# Mutating a nanobody against a DUF1476 domain-containing protein

Target, a DUF1476 domain-containing protein from Pseudomonadota: MGRLFEDRERAEELLFARSEEARFLAHCNALRKLAAYAGERRGLDMQATETYAETLISLSVEGHRDAELLEQVRADIAARNDTIDASEMTAVFGRCLASAAEEMRATR

Starting nanobody (VHH): QVQLVESGGGLVRTGGSLRLSCAASGSSSLILLWKWYRQAPGLQREWIATIRANGPPRYASSVEGRFTGSRENEETVYLYLNNLEPEDTAVYYCEVFTARGMRTYWGQGTQVTVSS

Co-folded model of the target and the binder:
Amino acid sequence: MGRLFEDRERAEELLFARSEEARFLAHCNALRKLAAYAGERRGLDMQATETYAETLISLSVEGHRDAELLEQVRADIAARNDTIDASEMTAVFGRCLASAAEEMRATR
Amino acid sequence: QVQLVESGGGLVRTGGSLRLSCAASGSSSLILLWKWYRQAPGLQREWIATIRANGPPRYASSVEGRFTGSRENEETVYLYLNNLEPEDTAVYYCEVFTARGMRTYWGQGTQVTVSS
């Protein structure tokens, strides 16, 4: 029979690891939603939008901060003669984060 | 669509080592997680390792210190199995989680048999 303290400590470590994974996946999903929003404004088709999403996620995995990613997305929208100010971009991303978190909770 | 092929399994003696690989192919998609599982006859499938695109690998306590996961490139990961014991005899499976569609895919498995 294993020690109760060690069994409880191991269980807590597994729960933390699953929470860490869930947060990472939810954040990646939020970036997918951001790419879809930007893709619609930029006139991207579905495949190009998916490629754009993977580009944003790759930058995030490489250590770029969300603020840097939002700045890049704003620039990409502006290149198509469409504009979104920084506060609106932040609000859009906030909704992407909320939506992604809700989707992760619903699939548990 | 992602296709996964595990390889590197085989028959080894107690104390031996193997390197398993999981190679992804098919339509390109960014892979966010690679997971290794194993299933011995008559037992439930057991999680043993996770390799994340950003962050250190994680291991089940049953294999920590003996097994090491590493990412070779965007499409291939390895699992190094060291100091193998008969209890490690199982089919080893790779699972990947892709950014496209937020979906998972499984390989067919590779057999590891450890003799006394």
């Amino acid at each position: 029979m294993g020690r109760l303290f060690e069994d409880r400590e191991r269980a807590e470590e597994l729960l933390f690891a699953r929470s860490e994974e869930a947060r990472f996946l939810a954040h990646c999903n939020a970036l997918r939603k951001l790419a879809a929003y930007a893709g619609e404004r930029r006139g991207l088709d579905m495949q190009a939008t998916e490629t754009y999403a993977e580009t944003l996620i790759s930058l995030s995995v490489e250590g770029h901060r969300d603020a840097e990613l939002l700045e890049q997305v704003r620039a990409d929208i502006a290149a198509r003669n469409d504009t979104i100010d920084a506060s609106e971009m932040t609000a859009v991303f906030g909704r992407c984060l909320a939506s992604a978190a809700e989707e992760m909770r619903a699939t548990r | 669509q992602v296709q996964l092929v595990e390889s590197g399994g085989g028959l080894v003696r107690t104390g031996g080592s193997l390197r398993l690989s999981c190679a992804a192919s098919g339509s390109s998609s960014l892979i966010l997680l690679w997971k290794w599982y194993r299933q011995a006859p008559g037992l439930q499938r057991e999680w043993i390792a996770t390799i994340r695109a950003n962050g250190p690998p994680r291991y089940a306590s049953s294999v920590e210190g003996r097994f090491t996961g590493s990412r070779e490139n965007e499409e291939t990961v390895y699992l190094y199995l060291n100091n193998l014991e008969p209890e490690d005899t199982a089919v080893y499976y790779c699972e990947v989680f892709t950014a496209r569609g937020m979906r998972t895919y499984w390989g067919q498995g590779t057999q590891v048999t450890v003799s006394s």

The site was a helical surface where hydrophobic target residues (F24, L25, C28, I57, V61) lay among charged ones (E20, E21, R32, E50, E54). Numbering is sequential along each chain and follows no antibody scheme. All structures and binding outcomes here were computed, not measured. Mutations always refer to the binder.

## 1. M102->F

M102, in CDR3, rested against target L25, N29 and R32. As a variant of the starting design, M102->F was a stronger predicted binder and was kept. The phenylalanine held those contacts and added target C28, suggesting that a broad ring filled this patch better than a flexible methionine. Binder R100 also gained a hydrogen bond to target T51, while binder A99 lost its backbone bond to target R32.

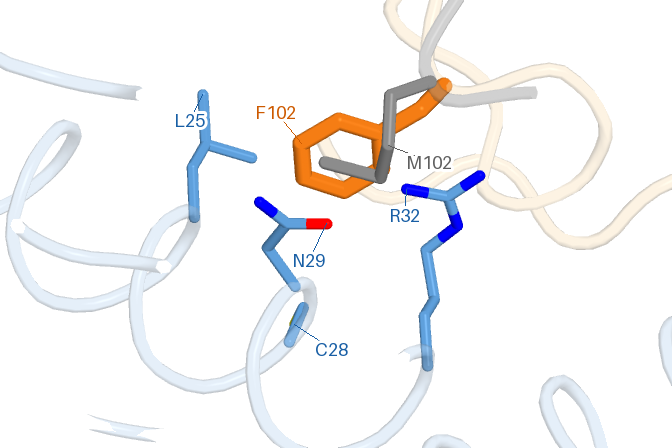
M102->F beside target L25, C28, N29 and R32, with the old side chain gray, the new one orange and target residues blue. Only one of the repeated predictions is pictured each time, with dashes for its possible hydrogen bonds; the description keeps to bonds found in a majority of the models.

## 2. R52->A, Y59->H, F102->S

In CDR2, R52 formed a salt bridge with target E20, and Y59 had no stable contact. F102 covered target L25, C28, N29 and R32. This variant was predicted to bind far worse than the best design so far and was dropped. No reliable pose emerged. Replacing the ring with a small polar serine was a plausible cause, though the three changes were not separated.

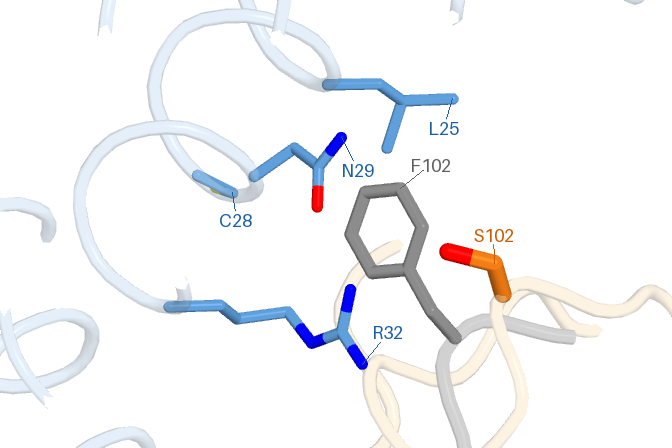
F102->S, overlaid on the earlier pose, with target L25, C28, N29 and R32.

## 3. A53->L

A53, in CDR2, touched target V61. The predicted effect of A53->L on binding was neutral, and it was not retained. Leucine reached target F24 as well, but binder L32 lost its contact with that ring, so the gain may have been offset.

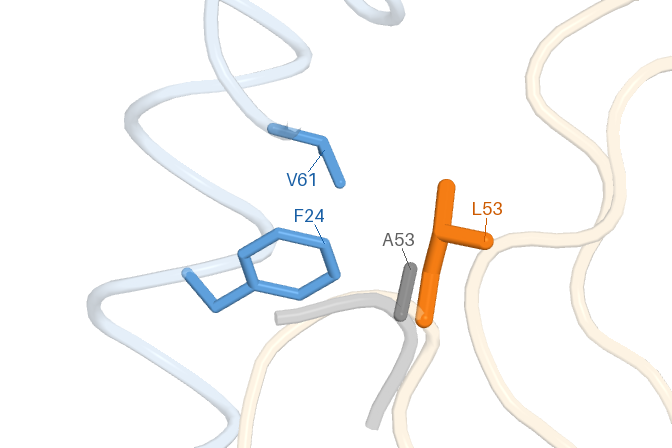
A53->L with target F24 and V61.

## 4. S29->R, K35->Y, F102->E

In CDR1, S29 hydrogen-bonded to target E54 and K35 paired with target E21, while F102 in CDR3 lay on the patch around target L25. Carrying these mutations, the nanobody was expected to be a much weaker binder than the best design so far, and all were discarded. Its placement was uncertain. Removing a salt bridge or putting a charge against hydrophobic surface could each have contributed.

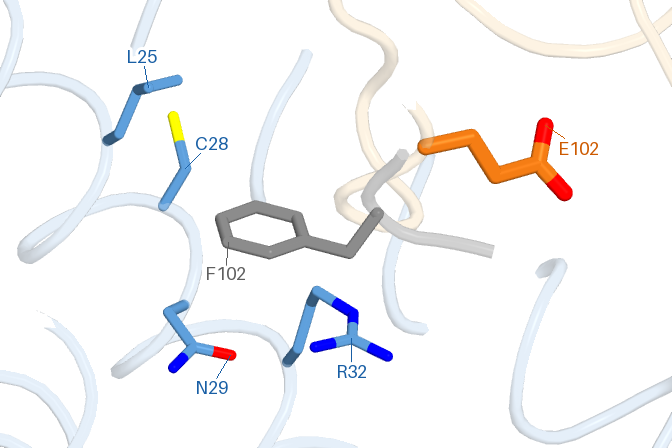
F102->E, superposed on the earlier pose, with target L25, C28, N29 and R32.

## 5. R52->L, N54->V, A99->Y

R52 paired with target E20, N54 in CDR2 lay against target F24 and V61, and A99 in CDR3 grazed target R32, E54 and I57. The variant bound far worse in the prediction and was rejected. Binder L52 contacted target E20, E21 and F24, V54 kept the asparagine's partners, and Y99 pressed against the residues alanine had grazed. However, binder L32, L33 and R100 each lost a contact. The bulky tyrosine may have displaced its neighbours, but it was not tested alone.

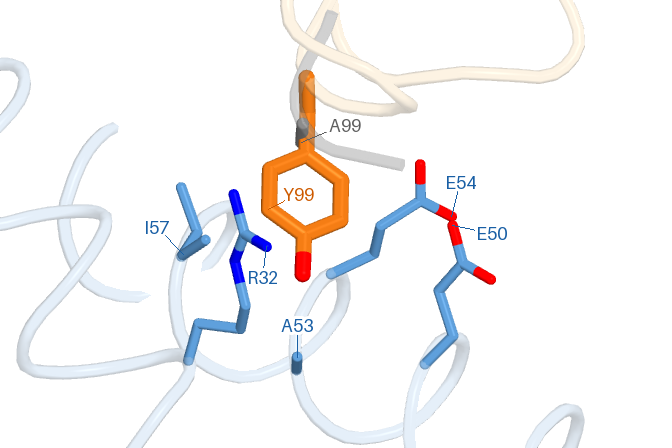
A99->Y with target R32, E50, E54 and I57.

## 6. A53->L, P56->Y, R103->K

A53 touched target V61, whereas P56 in CDR2 and R103 in CDR3 had no consistent partners. Relative to the best design so far, this variant was a stronger predicted binder, and all three mutations were carried forward. L53 again reached target F24, while Y56 and K103 made no lasting contact. Binder L30 and A99 gained backbone hydrogen bonds to target E54 and R32, respectively, although F102 left target C28. Because A53->L alone had been neutral, the gain probably required at least one other mutation, perhaps acting through loop shape.

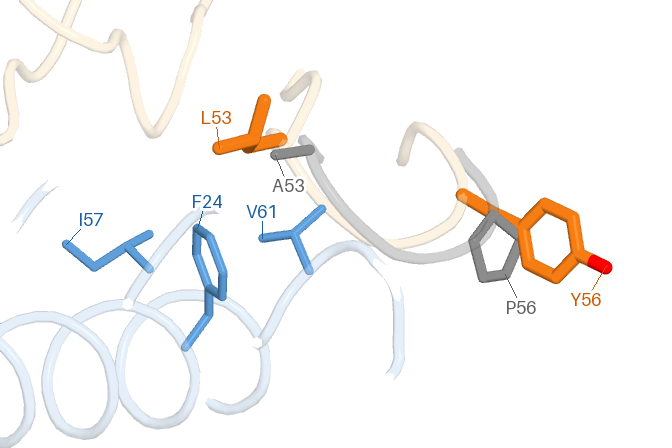
A53->L and P56->Y with target F24, I57 and V61.

## 7. T104->S

T104, in CDR3, made no persistent contact with the target. The serine variant was predicted to bind about as well as the best design so far and was not adopted. S104 also stayed off the interface, so the lost methyl group apparently mattered little.

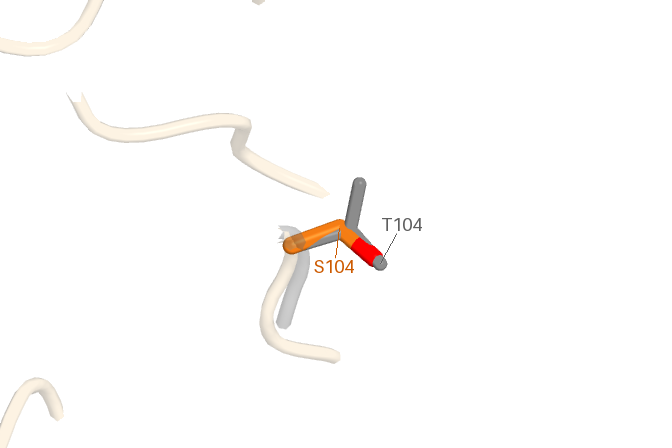
T104->S, with no target residue near enough to be drawn.

## 8. L32->W, N54->R, F102->D

L32, in CDR1, sat against target L25, C28 and I57. N54 touched target F24 and V61, and F102 touched target L25, N29 and R32. The combined effect on predicted binding was strongly unfavorable, and the set was dropped. No dependable pose was found. Tryptophan may have crowded the site, and both new charges replaced residues facing hydrophobic surface.

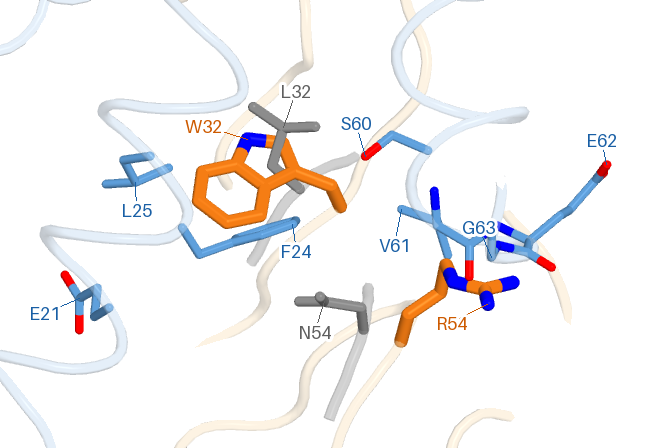
L32->W and N54->R, overlaid on the earlier pose, near target E21, F24, L25 and V61.

## 9. F97->Y

F97, in CDR3, packed against target L25. With tyrosine there, the nanobody was expected to be a much weaker binder than the best design so far, so phenylalanine stayed. Y97 only brushed target E21 and L25, and binder R100 lost its hydrogen bond to target T51. The added hydroxyl probably fitted poorly in this nonpolar contact and shifted the ring.

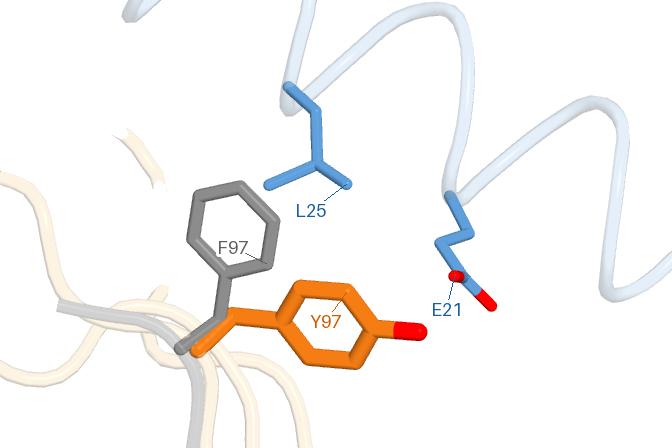
F97->Y with target E21 and L25.

## 10. R52->I

R52 lay against target E20 and F24 and formed a salt bridge with E20. The R52->I variant bound about equally well in the prediction and was not kept. Isoleucine gave up the charge pair but contacted target E20, E21 and F24. The salt bridge therefore appeared dispensable, or at least replaceable by packing.

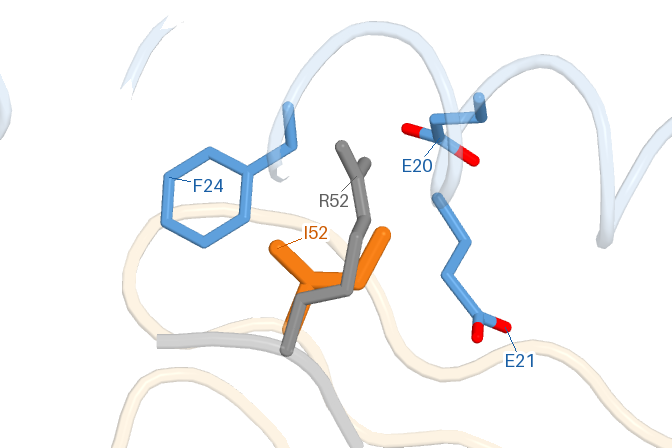
R52->I with target E20, E21 and F24.

## 11. L30->W, L53->I, R100->Y

L30, in CDR1, contacted target E54 and I57, with a backbone hydrogen bond to E54. L53 covered target F24 and V61. R100, in CDR3, formed salt bridges with target E50 and E54 and a hydrogen bond with T51. Against the best design so far, the variant was a far weaker predicted binder and was discarded. It had no well-defined pose. Losing the arginine at this acidic patch was a likely contributor, although the other changes may also have hurt.

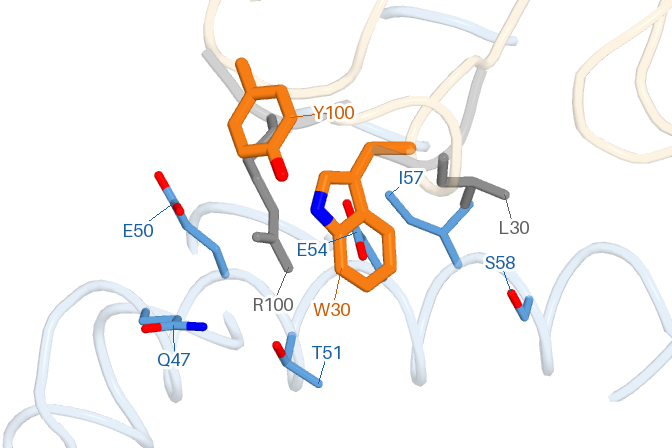
L30->W and R100->Y, superposed on the earlier pose, with target E50, T51, E54 and I57.

## 12. L33->Y, L53->F, G101->L

L33, in CDR1, touched target E21, F24 and L25, L53 touched target F24 and V61, and G101 in CDR3 skimmed target R32. This variant was predicted to bind much worse and was set aside. Of their former partners, Y33 kept only target L25 and F53 only target V61, while L101 met target E50. Binder positions 33, 53 and 54 all lost target F24, though L32 regained it. The larger side chains may have disturbed the fit around that ring.

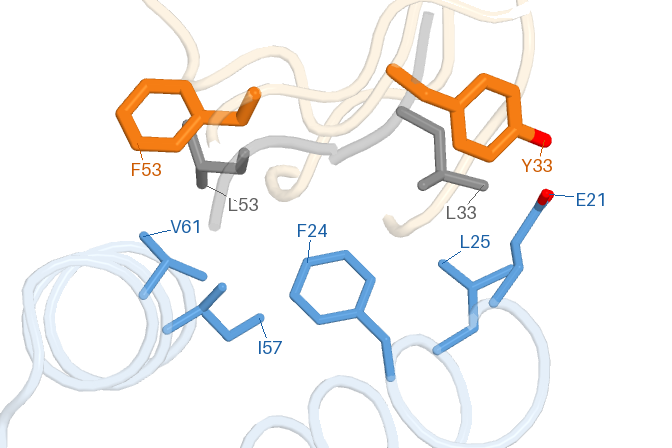
L33->Y and L53->F with target E21, F24, L25, I57 and V61.

## 13. F102->L

F102 rested on target L25, N29 and R32. The predicted effect of leucine was strongly unfavorable, and phenylalanine was retained. L102 kept target N29 and R32 but lost L25, and binder R100 lost its bond to target T51. Hydrophobicity alone seemed insufficient: both phenylalanine and methionine had reached target L25, whereas the shorter, branched leucine did not.

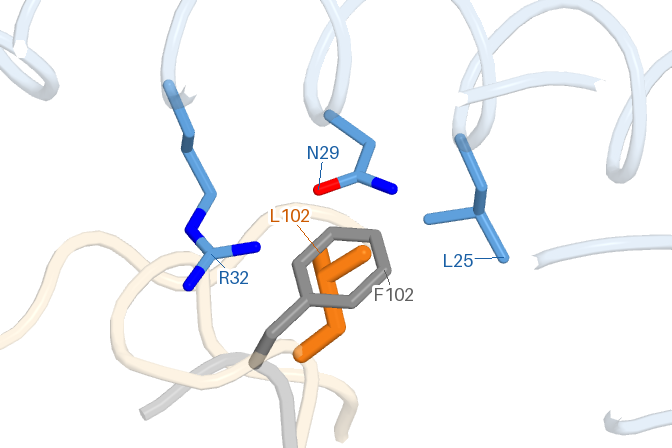
F102->L with target L25, N29 and R32.

## 14. L30->I, L32->V, F102->S

L30 contacted target E54 and I57, L32 contacted target L25, C28 and I57, and F102 adjoined it on L25. Carrying all three mutations, the nanobody was expected to bind far more weakly than the best design so far, and none was kept. No credible pose was obtained. Smaller residues at binder positions 32 and 102 probably left the hydrophobic patch underfilled, though neither was isolated.

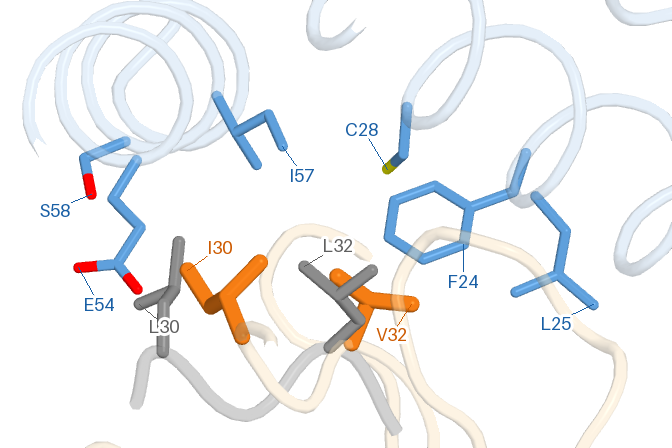
L30->I and L32->V with target F24, L25, C28, E54 and I57.

## 15. S28->N, R52->A, P57->L

S28 in CDR1 and P57 in CDR2 had no regular contacts, while R52 touched target F24 and paired with E20. The variant bound better in the prediction and became the best design so far. N28 grazed target E54, A52 kept target F24, and L57 made no stable contact. Binder Y56 now lay against target E20, while N54 left target V61. Shortening residue 52 or removing the proline may have let the tyrosine settle there, but no single mutation could be credited.

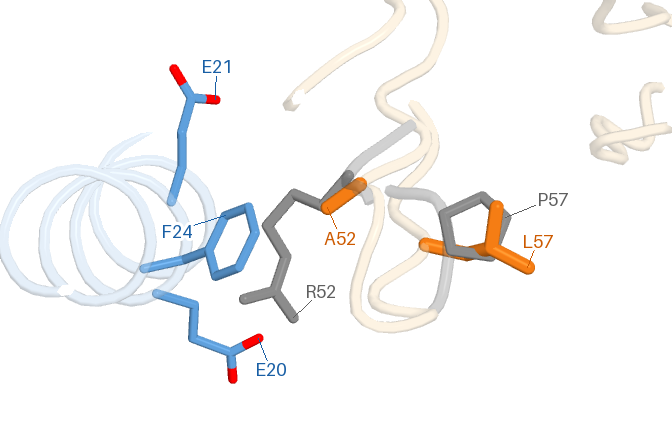
R52->A and P57->L with target E20, E21 and F24.

## 16. R58->D

R58, in CDR2, had paired with target E20 in the starting design but no longer had a steady partner. R58->D was predicted to be an equally effective binder and was not adopted. Aspartate made no lasting contact either, which probably explained why reversing the charge mattered little.

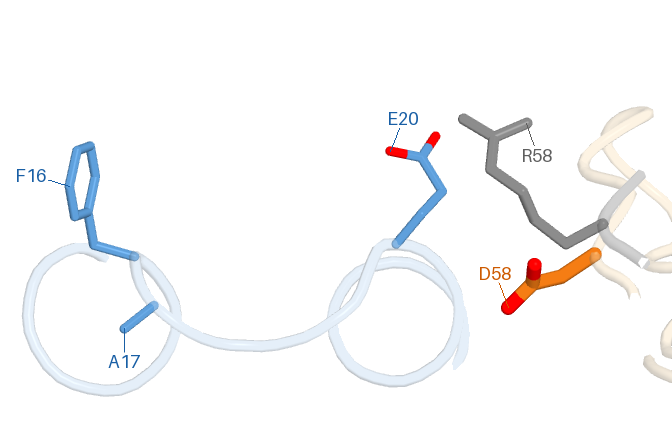
R58->D with target F16, A17 and E20.

## The resulting design

The best design overall came from round 15 and carried S28->N, R52->A, A53->L, P56->Y, P57->L, M102->F and R103->K. It was predicted to bind far better than the starting nanobody, with a confidently modelled interface.

Final sequence: QVQLVESGGGLVRTGGSLRLSCAASGSNSLILLWKWYRQAPGLQREWIATIALNGYLRYASSVEGRFTGSRENEETVYLYLNNLEPEDTAVYYCEVFTARGFKTYWGQGTQVTVSS

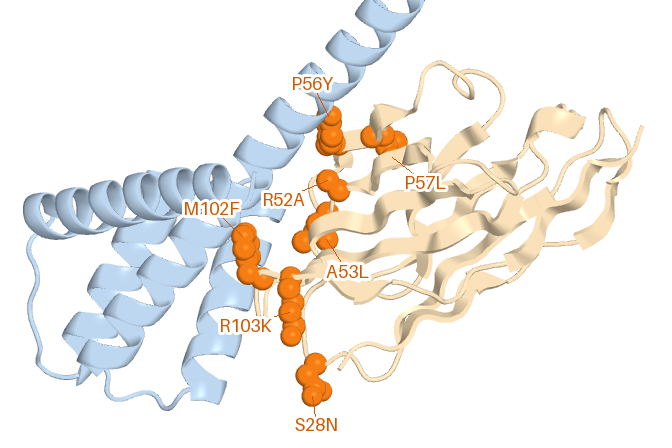
The final complex, with the target pale blue, the binder pale orange and side chains that differ from the start as orange spheres.

## What the predictions favored

The predictions favored close nonpolar packing over target F24, L25, C28, I57 and V61, supplied by binder leucines 30, 32, 33 and 53 and phenylalanines 97 and 102. Single mutations gave the clearest evidence: phenylalanine outperformed tyrosine at 97, and both methionine and leucine at 102.

Around this core, the favored designs kept binder R100 against target E50, T51 and E54, K35 against target E21, and S29 against target E54, although none was tested alone. Binder position 52 did not need a salt bridge to target E20, and positions 58 and 104 tolerated the changes tried.

The predictions argued against adding a hydroxyl at binder position 97 or shortening the side chain at 102. Less certainly, because the mutations came in groups, they disfavored polar or acidic residues at 102, bulky aromatics at 30, 32, 33, 53 or 99, and loss of the positive charges at 35 and 100.